Scientist: A lone tryptophan stands out at this site on the target, a glutathione S-transferase family protein from Rhizobiaceae.

Target: MYILYGGDFTRAPLVQWVLEEGKIKYELRKVDILNGEHRSAEFLAINPAGLVPVLITPEGDALYEVAALMLYLADRHRLTELAPTSTDPDRGHFLSAIFHVAGDIQSEMKRFHFPHRFSLRA

Starting minibinder: MSKREILQMLHLKLIMKFWREEKKRNPGLSPRARGQKMLEFSKEMEKLIDNWENTDEEDMEEVLEELSQ

Colleague: That is the target's W17, on a largely helical surface facing two binder helices. All structures and outcomes here are predicted, not measured. Each round tests one binder mutation against the baseline, the best design so far.

Scientist: In the binder's first helix, K23 forms salt bridges with target D88 and D90. Would you expect K23Y to loosen the hold?

Colleague: Yes, the predicted hold loosens. Tyrosine only grazes D90, and losing both charge pairs probably explains the decline.

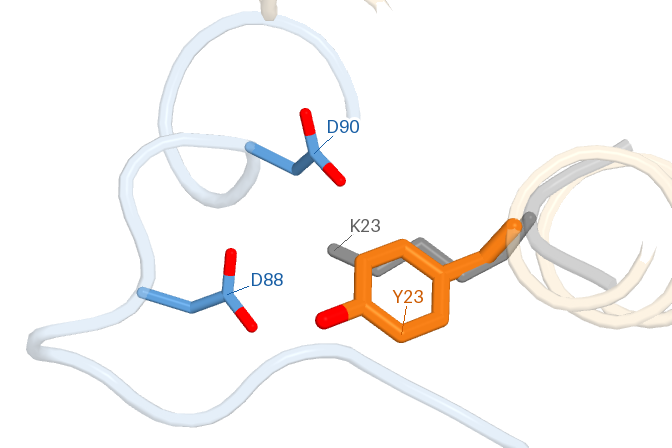
K23Y beside target D88 and D90, with the old side chain gray, the new one orange and target residues blue. Each close-up shows one of several predicted models, with close polar atoms joined by dashes; only those that persist from model to model count as bonds in the text.

Scientist: R34, in the second helix, also pairs with target D90. Is R34E likely to strengthen binding?

Colleague: No, predicted binding is far weaker, with no reliable placement of the binder. Attraction to D90 presumably becomes repulsion.

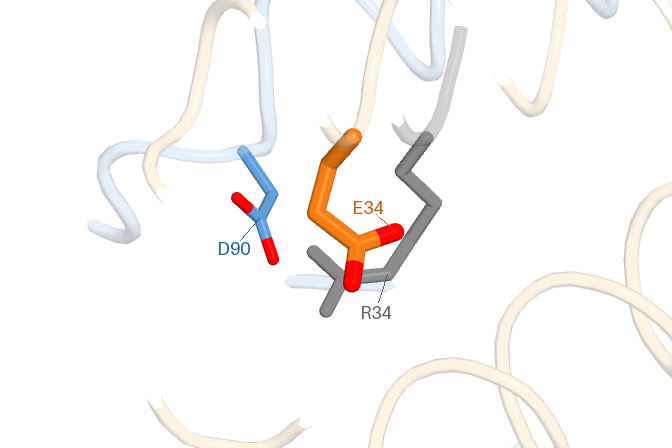
R34E with target D90.

Scientist: Neighboring G35 just brushes target H93. How does G35T affect affinity?

Colleague: Computed affinity decreases. Threonine rests against H93, but the binder shifts, losing its K23 bridge to target D90 and its M16 contact with target L82. There may be little room for a side chain here.

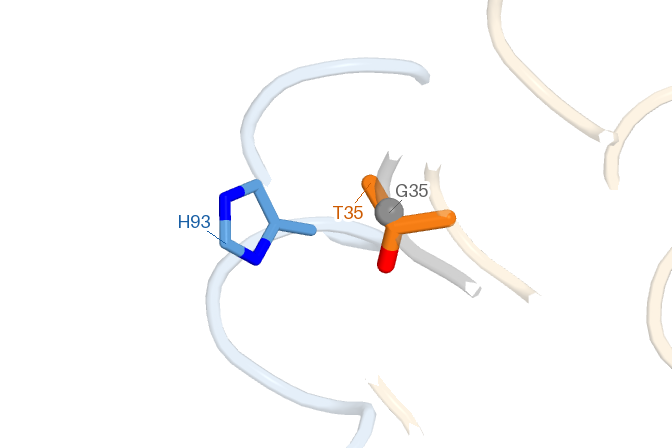
G35T with target H93.

Scientist: P31, also in the second helix, lies against target P89. P31Y would impair recognition: true?

Colleague: Not true; predicted recognition stays about steady. Tyrosine also meets P89, so either ring seems to serve. We keep proline.

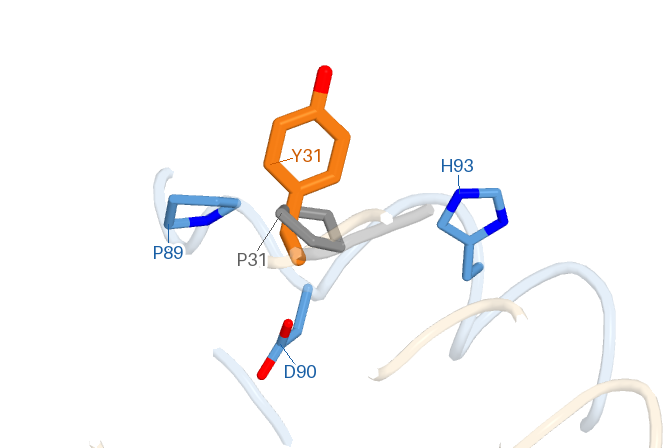
P31Y near target P89, D90 and H93.

Scientist: M16, in the first helix, nestles among target W17, M70, L82 and F94. Should I worry about M16K?

Colleague: Yes, binding is predicted to worsen sharply, and no dependable complex emerges. Burying a charge in that oily pocket is probably costly.

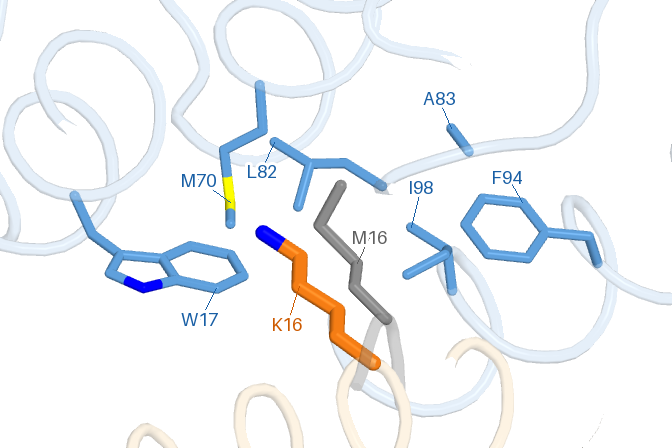
M16K laid onto the baseline pose, among target W17, M70, L82 and F94.

Scientist: One turn earlier, L12 touches target L14, I98 and V101. Does L12P raise, lower or preserve binding?

Colleague: It roughly preserves predicted binding, so leucine stays. Proline contacts target A67, M70 and I98. It usually strains a helix, but packing gained by binder I15, M16 and M38 may compensate.

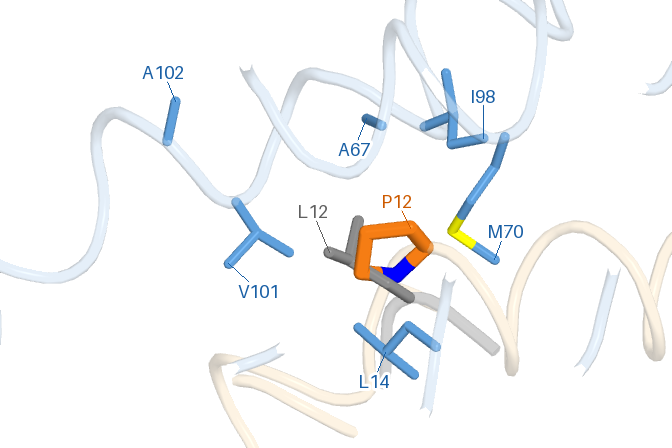
L12P near target L14, A67, M70, I98 and V101.

Scientist: Would you expect L12F, replacing that same leucine, to loosen the hold?

Colleague: Yes, the modelled hold loosens. Phenylalanine reaches the same target residues as proline, but the binder shifts, suggesting the larger ring fits poorly.

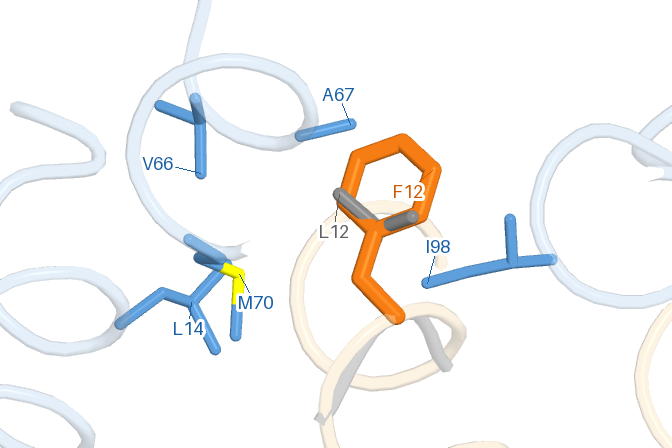
L12F near target L14, A67, M70 and I98, with the old binder laid onto the new pose.

Scientist: D50, in the second helix, sits near the like charge of target E108. Is D50Y likely to strengthen binding?

Colleague: No, it is predicted to be about neutral and is not kept. Tyrosine merely skims target L120, and the repulsion it removes was perhaps minor.

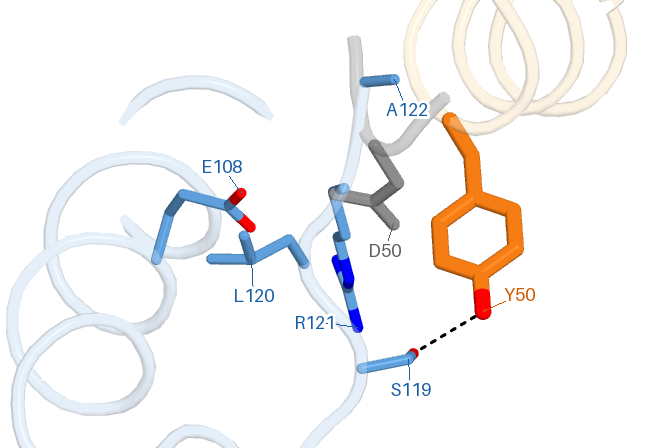
D50Y near target E108 and L120.

Scientist: Back to M16, against target W17, M70, L82 and F94. What does M16E do to affinity?

Colleague: Predicted affinity falls steeply, with no trustworthy pose. Both charges fare badly, suggesting this pocket needs a nonpolar occupant.

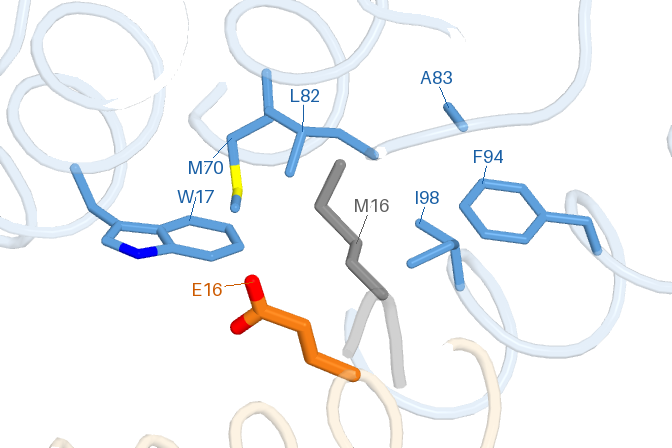
M16E laid onto the baseline pose, among target W17, M70, L82 and F94.

Scientist: I15, in the first helix, rests on target A97 and I98. I15T would impair recognition: true?

Colleague: Not true; predicted recognition improves, and this becomes the baseline. Threonine keeps both contacts, while binder M9 gains target P13 and binder L12 gains target M70. A smaller side chain may let the helix settle, though the contacts don't establish that.

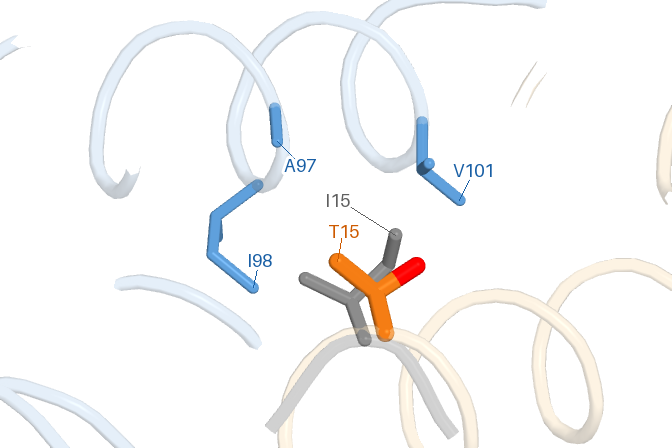
I15T beside target A97, I98 and V101.

Scientist: E46, in the second helix, hydrogen-bonds to target H100 but lies near acidic target D104. Should I worry about E46T?

Colleague: Yes, binding is predicted to worsen. Threonine makes no lasting target contact, probably being too short. The hydrogen bond seems to outweigh the repulsion.

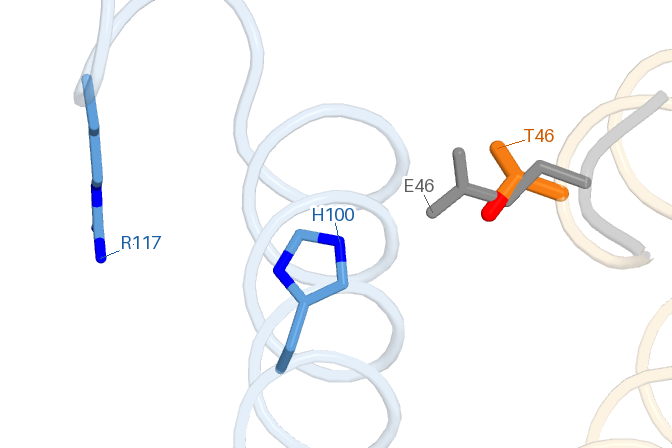
E46T near target H100 and R117.

Scientist: Consider M38W, in the same helix, where methionine touches target F94. Does it raise, lower or preserve binding?

Colleague: It raises predicted binding and joins I15T in the baseline. Tryptophan spreads over target A97, H100 and V101. Binder W19 gains target H93 and A97, giving up L82, A83 and its hydrogen bond to D90. The broad ring's packing likely repays those losses.

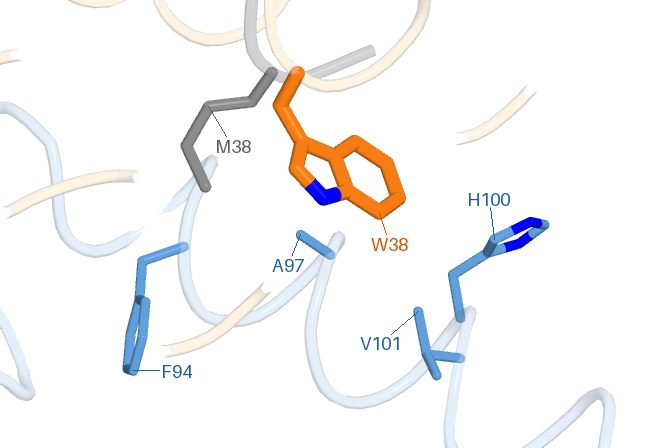
M38W among target F94, A97, H100 and V101.

Scientist: R34 still pairs with target D90. Would you expect R34E to loosen this baseline's hold?

Colleague: Yes, the predicted hold loosens, though less drastically than before. Glutamate sits by D90's like charge, and binder K23 loses its bridge to target D88. Better packing elsewhere may cushion the damage.

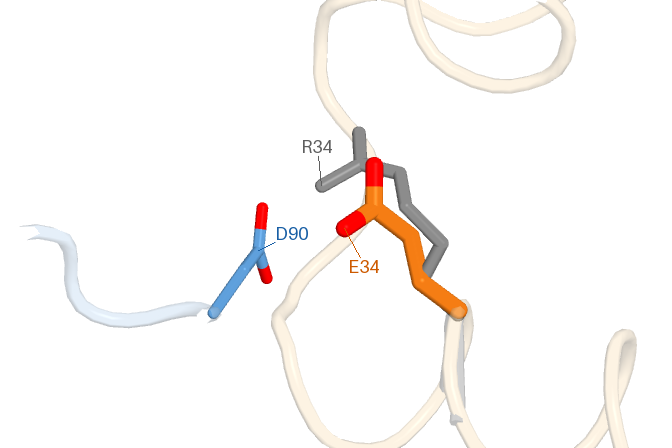
R34E beside target D90.

Scientist: K23 bridges target D88 and D90 and also leans on D90. Is K23R likely to strengthen binding?

Colleague: Yes, predicted binding strengthens, so it enters the baseline. Arginine retains those contacts, while binder M16 gains target L71 and binder R20 gains target L82. Its broader charged group may suit the paired aspartates, though its own partners are unchanged.

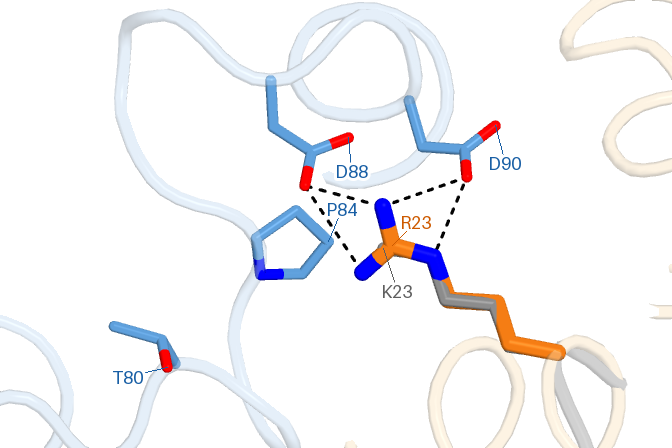
K23R near target T80, P84, D88 and D90.

Scientist: Early in the first helix, Q8 touches target I105. How does Q8D affect affinity?

Colleague: Computed affinity shows no discernible change, so glutamine stays. Aspartate still touches I105, suggesting this contact doesn't need the amide.

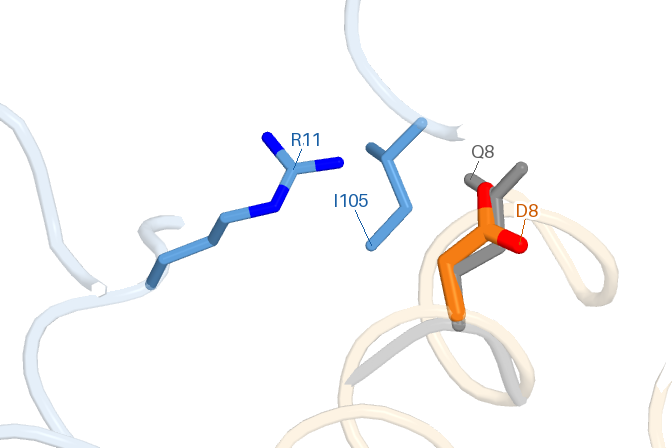
Q8D near target R11 and I105.

Scientist: W19, in the first helix, spans target P84, D90, H93, F94 and A97. W19F would impair recognition: true?

Colleague: True, predicted recognition suffers. Phenylalanine keeps H93, F94 and A97 but loses P84 and D90, probably because it covers less surface. Tryptophan stays.

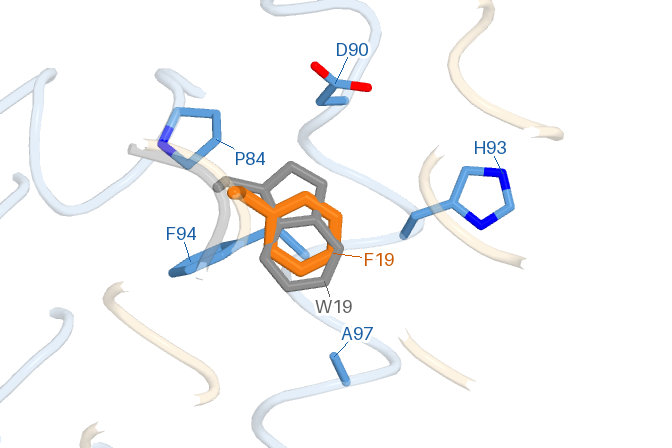
W19F among target P84, D90, H93, F94 and A97.

Scientist: Which design comes out best?

Colleague: The one carrying I15T, M38W and K23R, predicted to be far better than the start, with a confidently modelled interface.

Final binder: MSKREILQMLHLKLTMKFWREERKRNPGLSPRARGQKWLEFSKEMEKLIDNWENTDEEDMEEVLEELSQ

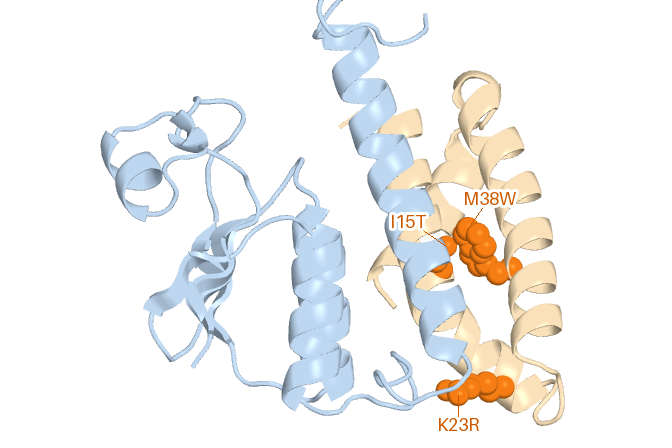
The final complex, with the target pale blue, the binder pale orange and the changed side chains as orange spheres.

Scientist: So what does this target want from a binder?

Colleague: The predictions favor a nonpolar core flanked by matched charges. Binder M16 fills the pocket around target W17, M70 and F94, while tryptophans at binder positions 19 and 38 cover the target helix from H93 to V101. Threonine suits binder position 15, against target A97 and I98. Arginines at 23 and 34 meet the target's acidic D88 and D90 patch, and binder E46 reaches target H100.

They disfavor charge at binder position 16, lost positive charge at 23, an acid at 34, a bulky ring at 12, threonine at 35 or 46, and a smaller ring at 19. Positions 8, 31 and 50 look more forgiving, though each has only one substitution as evidence.